# Mutating a nanobody against a YCII-related domain protein

The target was a YCII-related domain protein from Gimesia aquarii.

Target sequence: MPQFMFIYRGGAPQTPGISPEEMQAHLDRWWGWMNEFIDKGVLEPGNALELRGSVVSGDKVIADGPFVESKEMIGGFSILTAASLEEATEVAKGCPIYEYKGKVEVRPVVDNCGEAAPEDT

Starting nanobody, numbered sequentially along its chain: QVQLQESGGGLVQPGGSLRLSCAASGSTSSINLMGWYRQAPGKQRELVAAILSNGLAMYADSVKGRFTISRDNAKNTVYLQMNSLKPEDTAVYYCTARNLFTPDEYWGQGTQVTVSS

Every structure and binding outcome described here was computed, not measured by experiment.

## Lysine in place of Asn32, glycine in place of Met58

Given lysine at 32 in CDR1 and glycine at 58 in CDR2, the model expected greatly improved binding. The starting nanobody had lacked a reliable pose. Now Lys32 lay against the target's helical Leu27, while Gly58 grazed its Ile18, Pro20 and Met23. Removing the methionine side chain may have let the surfaces approach, although neither mutation was tested alone. This candidate became the baseline.

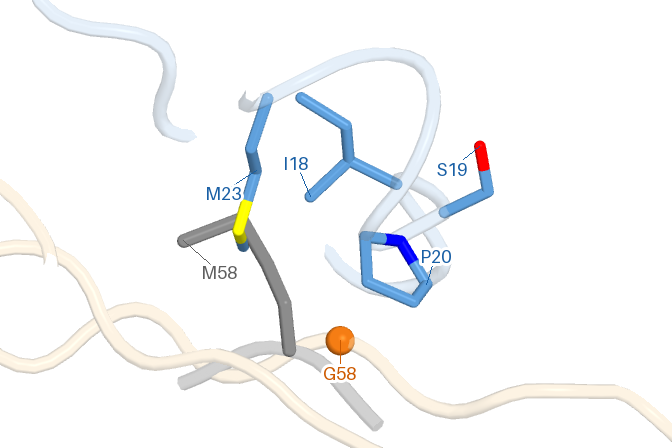
Glycine in place of Met58 near target Ile18, Pro20 and Met23, with the old side chain gray, the new one orange and target residues blue. Throughout, dashed lines are the polar contacts of just the one model drawn; some don't hold up in repeat predictions, and the text doesn't count them.

## Glutamate in place of Lys32, lysine in place of Gly58

If edited to carry Glu32 and Lys58, the binder was predicted to bind far less strongly. No dependable pose remained. The charge had been reversed beside target Leu27, and a long side chain had returned to 58, where it may not have fitted. The baseline stood.

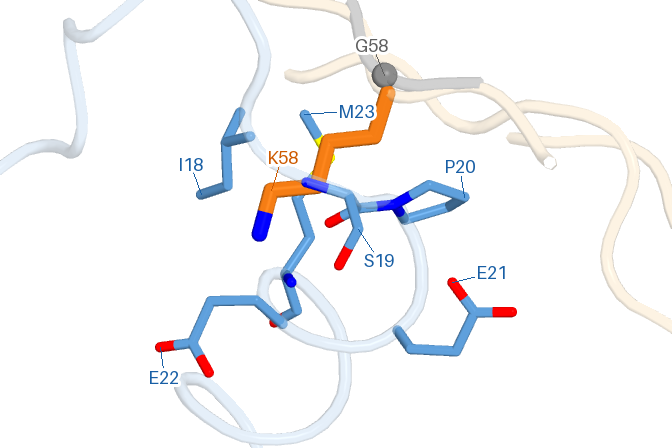
Lysine in place of Gly58, laid onto the earlier pose near target Ile18, Pro20 and Met23.

## Phenylalanine in place of Leu33

Where phenylalanine was introduced at 33 in CDR1, predicted affinity fell sharply. Like leucine, it contacted the target's Met23, Gln24 and Leu27, but the binder's framework Leu47 moved from target Glu21 to Gln24. The rigid ring perhaps shifted how the binder sat on the helix. Leucine was kept.

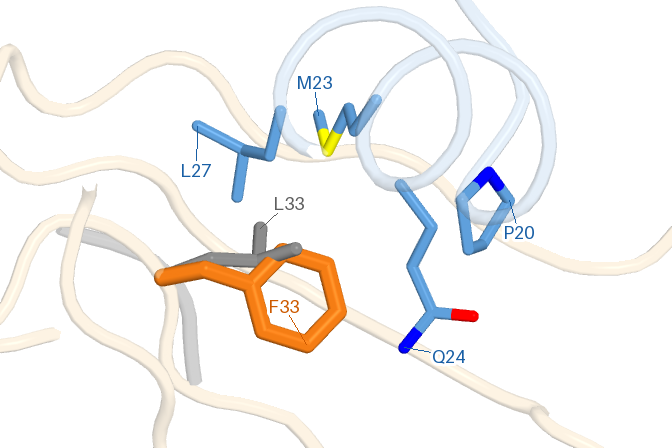
Phenylalanine in place of Leu33, with target Met23, Gln24 and Leu27.

## Glutamine in place of Asn54, tyrosine in place of Leu56

Against the target, this CDR2 double mutant was predicted to perform worse than the baseline. Asn54 had hydrogen-bonded to the backbone of target Pro13, whereas the longer glutamine rested on Ala48. Leu56 had lain against target Pro13, Gln14, Ile18 and Met23, but tyrosine met Ala12, Pro13 and Leu51.

The binder's Phe101 also left target Tyr8 and Trp30. New contacts with target Met34 and Pro45 apparently did not compensate, and both mutations were dropped.

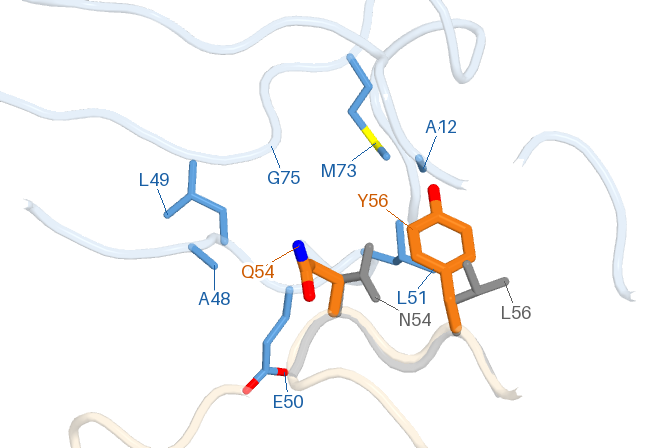
Glutamine in place of Asn54 and tyrosine in place of Leu56, with the old binder laid onto the new pose near target Ala12, Ala48 and Leu51.

## Phenylalanine in place of Ser53, valine in place of Leu100

Given Phe53 in CDR2 and Val100 in CDR3, the model expected greatly diminished binding. Ser53 had skimmed target Leu51, while phenylalanine settled on Ala48. The shorter valine kept leucine's contact with target Trp30 but exchanged Leu27 for Met34. Either added bulk or reduced reach could have been responsible, and neither mutation was retained.

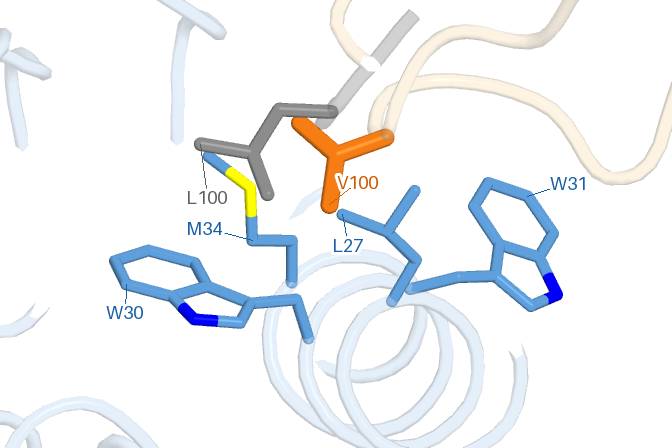
Valine in place of Leu100, with target Leu27, Trp30 and Met34.

## Lysine in place of Arg98, asparagine in place of Thr102

If CDR3 was edited to carry Lys98 and Asn102, the binder was predicted to bind less strongly. Lysine preserved arginine's salt bridge to target Asp28 and its contact with Leu27, but lost the hydrogen bonds to the side chain and backbone of Gln24. Position 102 only brushed target Trp31 in either form. Arginine's branched guanidinium group, able to serve several partners at once, therefore seemed the likelier loss. The baseline was unchanged.

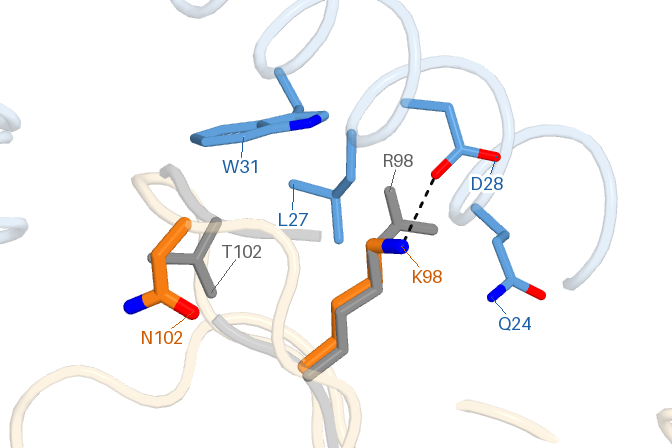
Lysine in place of Arg98 and asparagine in place of Thr102, with target Gln24, Leu27, Asp28 and Trp31.

## Tyrosine in place of Lys32, asparagine in place of Ser53

Where Tyr32 and Asn53 were introduced together, predicted affinity climbed. Tyrosine still lay on target Leu27, a nonpolar partner that plausibly suited a ring better than a charged chain. Asparagine made fuller contact with target Leu51 than serine had. Their contributions could not be separated, and both entered the baseline.

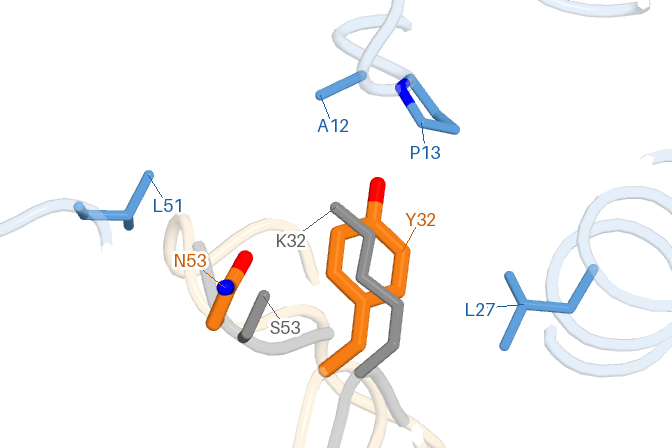
Tyrosine in place of Lys32 and asparagine in place of Ser53, with target Pro13, Leu27 and Leu51.

## Glutamine in place of Tyr32, tyrosine in place of Leu52

Against the target, the form with Gln32 and Tyr52 was predicted to fare worse than the baseline. Glutamine scarcely reached target Leu27. In CDR2, Tyr52 kept leucine's contact with target Pro13 but traded Met23 for Ala12. The binder's Leu56 also lost Met23, and its Phe101 lost Trp30, suggesting looser nonpolar packing along the helix. The candidate was set aside.

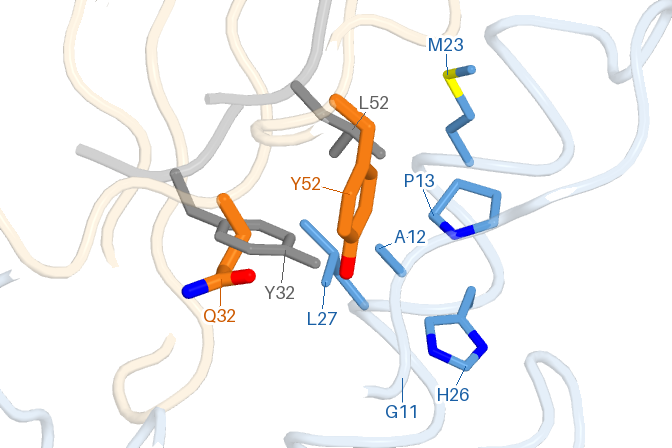
Glutamine in place of Tyr32 and tyrosine in place of Leu52, with target Ala12, Pro13, Met23 and Leu27.

## Leucine in place of Arg98, arginine in place of Glu105

Given Leu98 and Arg105 in CDR3, the model expected much weaker binding. Leucine lay on target Leu27 and Trp31 but could form neither the salt bridge to Asp28 nor the hydrogen bonds to Gln24. The binder's Leu33 lost Gln24 as well.

Arg105 did hydrogen-bond to Gln24, which glutamate had merely grazed, and the backbone at binder positions 99 and 100 bonded to Trp31. These gains seemed a poor substitute for the Arg98 network, and the baseline was kept.

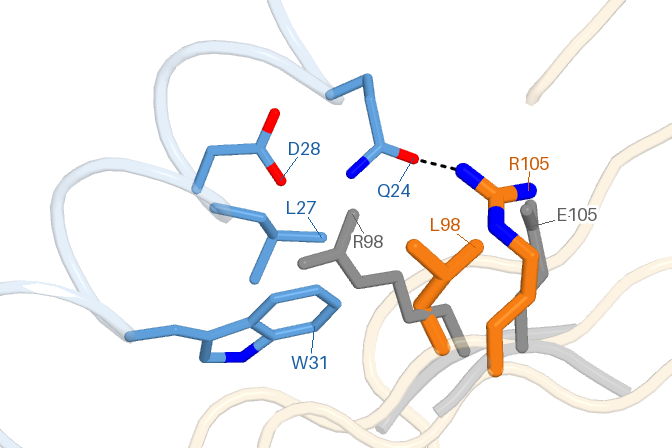
Leucine in place of Arg98 and arginine in place of Glu105, with target Gln24, Leu27, Asp28 and Trp31.

## Tryptophan in place of Leu56, phenylalanine in place of Thr102

If edited to carry Trp56 and Phe102, the binder was predicted to bind far less strongly. Leu56 had bridged the target's loop and helix. Tryptophan touched only the loop, at Gln14, Thr15 and Pro16, and the binder's Asn54 lost its hydrogen bond to Pro13. Phe102 reached target Pro45, where threonine had skirted Trp31. The large indole may have been unable to enter leucine's niche. Both mutations were discarded.

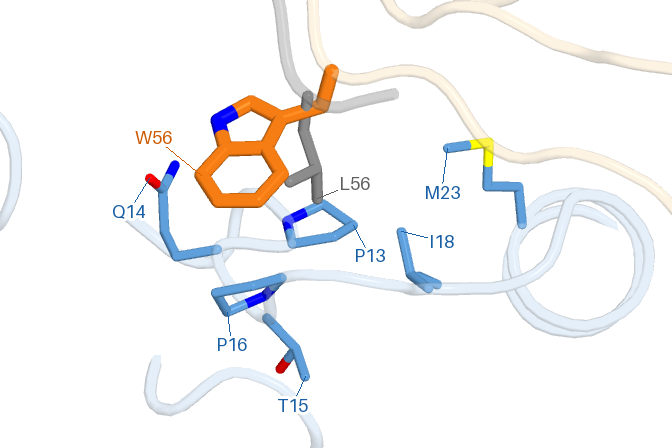
Tryptophan in place of Leu56, with target Pro13, Gln14, Thr15, Pro16, Ile18 and Met23.

## Phenylalanine in place of Asn99, glutamine in place of Glu105

Where Phe99 and Gln105 were placed in CDR3, predicted affinity rose. Before and after, position 99 only grazed target Leu27 and position 105 only grazed Gln24, so the contacts did not explain the gain. Both mutations were carried forward.

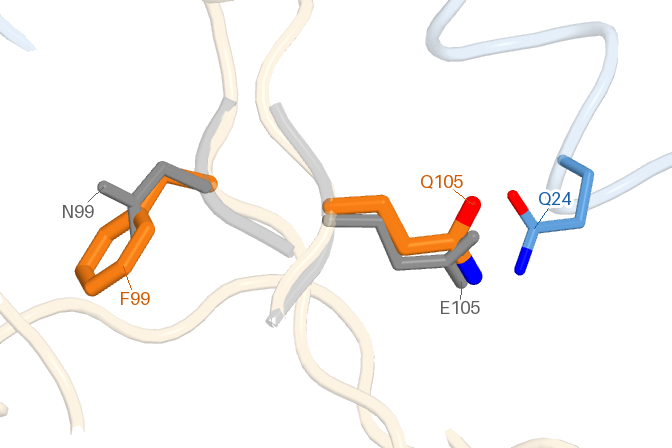
Phenylalanine in place of Asn99 and glutamine in place of Glu105, with target Gln24.

## Methionine in place of Leu56, histidine in place of Gly58

Against the target, the form with Met56 and His58 was predicted to perform far worse than the baseline. Histidine pressed on target Ile18, Pro20 and Met23 and hydrogen-bonded to the Ile18 backbone. Methionine, however, surrendered leucine's broad contacts and touched only Pro16.

The binder's Ser29, Leu33 and Ala50 also lost target Glu50, Gln24 and Pro20, respectively, although Asn54 and Phe101 gained contacts. Filling the space at 58 may have displaced better interactions elsewhere. The baseline stood.

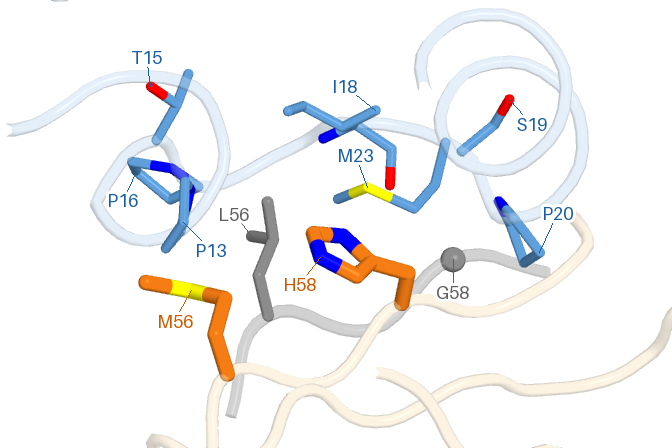
Methionine in place of Leu56 and histidine in place of Gly58, with target Pro16, Ile18, Pro20 and Met23.

## Glutamate in place of Ser30

Given glutamate at 30 in CDR1, the model expected improved binding. Serine had made only slight contact with target Glu50. Glutamate lay against it, bonded to it through the binder's backbone, and hydrogen-bonded to the backbone of target Leu51. This extra reach apparently outweighed both the proximity of like charges and the loss of binder Ser29's bond to Glu50. Glu30 joined the baseline.

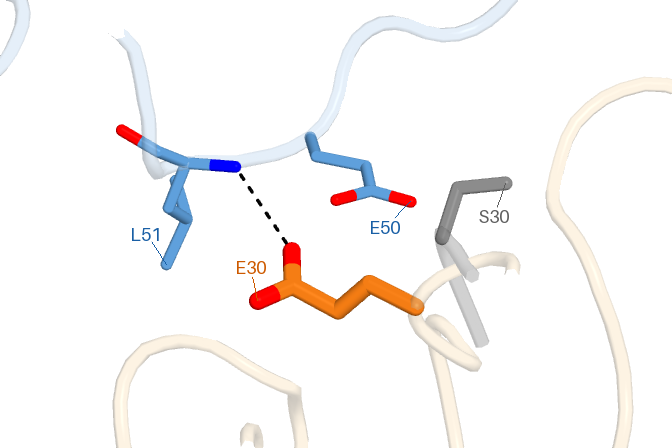
Glutamate in place of Ser30, with target Glu50 and Leu51.

## Tryptophan in place of Tyr32, histidine in place of Tyr59

If edited to carry Trp32 and His59, the binder was predicted to bind less strongly. Tyr32 by now rested on target His26 and Leu27, and tryptophan exchanged His26 for Pro13. In CDR2, His59 kept tyrosine's light touch on target Pro20 but not on Ile18. Either ring may have fitted less well, and both tyrosines stayed.

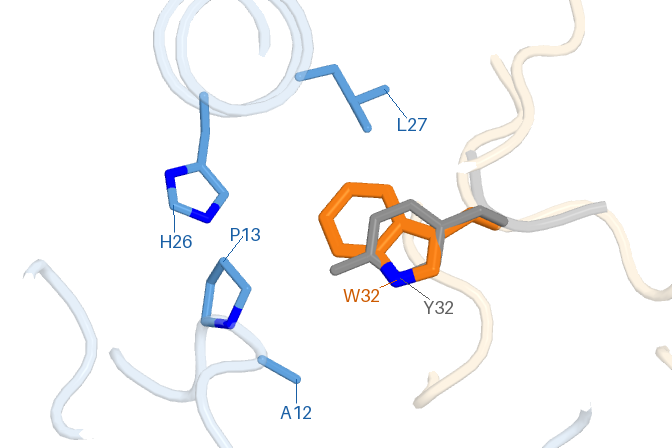
Tryptophan in place of Tyr32, with target Pro13, His26 and Leu27.

## Serine in place of Glu30, phenylalanine in place of Leu33

Where Ser30 was restored and Phe33 reintroduced, predicted affinity slipped. Serine gave up the hydrogen bonds to target Glu50 and Leu51. Phenylalanine again kept leucine's partners, and again the binder's Leu47 lost target Glu21. Binder Tyr37 gained a hydrogen bond to target Gln24, but Arg98 lost its bond to that residue's backbone. The result agreed with the earlier single mutations at both positions, and the baseline was retained.

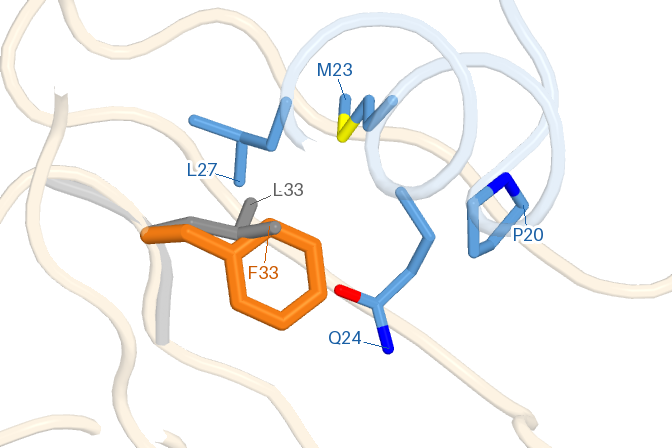
Phenylalanine in place of Leu33, with target Pro20, Met23, Gln24 and Leu27.

## Valine in place of Leu33

Against the target, the Val33 form was predicted to do worse than the baseline. Valine reached target Leu27 but not Met23 or Gln24, and the binder's Leu56 also lost Met23. With valine apparently too short and phenylalanine too bulky, size and shape seemed to matter as well as hydrophobicity. Leucine remained.

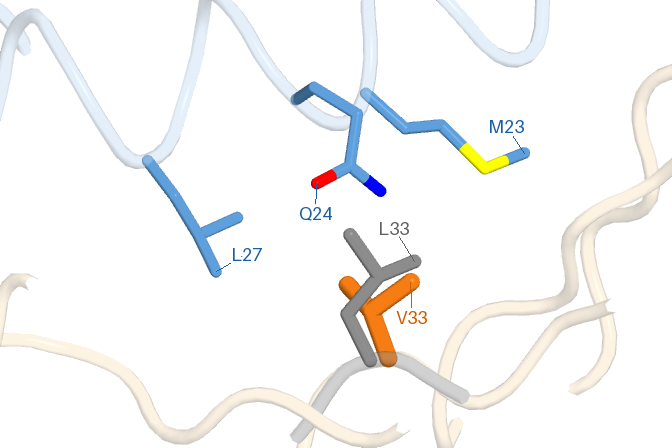
Valine in place of Leu33, with target Met23, Gln24 and Leu27.

## Arginine in place of Gly58, tryptophan in place of Tyr59

Given Arg58 and Trp59, the model expected greatly diminished binding. The original residues had lightly touched target Ile18 and Pro20, but the enlarged pair yielded no credible pose. Crowding was a plausible cause, consistent with the candidates bearing methionine, lysine or histidine at 58. Neither mutation was kept.

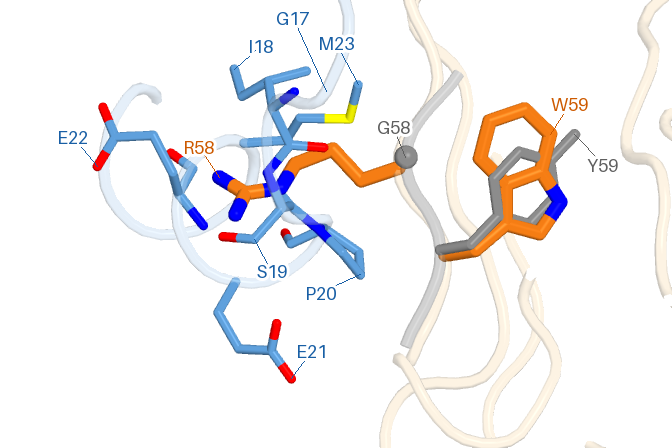
Arginine in place of Gly58 and tryptophan in place of Tyr59, laid onto the earlier pose near target Ile18, Pro20 and Met23.

## The final design

The best design was the baseline reached with glutamate in place of Ser30, which also carried Tyr32, Asn53, Gly58, Phe99 and Gln105. It had a confidently modelled interface and was predicted to bind far better than the starting nanobody.

Final sequence: QVQLQESGGGLVQPGGSLRLSCAASGSTSEIYLMGWYRQAPGKQRELVAAILNNGLAGYADSVKGRFTISRDNAKNTVYLQMNSLKPEDTAVYYCTARFLFTPDQYWGQGTQVTVSS

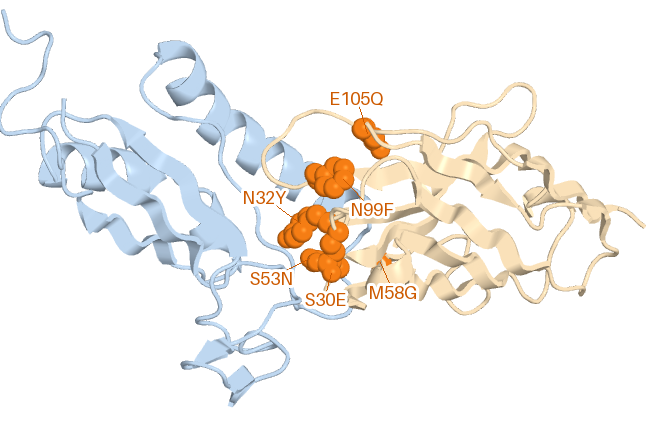
The final complex, with the target pale blue, the binder pale orange and side chains that differ from the start shown as orange spheres.

## What the predictions favored

Along the target's helix, the predictions favored closely fitted side chains. Leucine at binder position 33 covered Met23, Gln24 and Leu27, with tyrosine at 32 resting on His26 and Leu27. Arginine at 98 joined a salt bridge to Asp28 with hydrogen bonds to Gln24. The binder's nonpolar Leu100 and Phe101 covered target Trp30 and Ala48, and Phe101 also reached Tyr8 and Met34, although it was never mutated.

At the target's loops, the favored binder had leucines at 52 and 56 spanning Pro13 and the helical Met23, and asparagine at 54 bonding to the Pro13 backbone. Glutamate at 30 reached target Glu50 and the Leu51 backbone, while a modest asparagine at 53 lay on Leu51. Glycine at 58 appeared to leave room for target Ile18 and Pro20.

The predictions disfavored long or bulky side chains at 58, aromatic rings at 52, 53 and 56, a larger or smaller residue at 33, and the replacements tried for Arg98. Only the preferences at 30 and 33 rested on single mutations, and the rest were inferred from pairs. Throughout, a new contact was seldom favored when it came at the expense of established ones.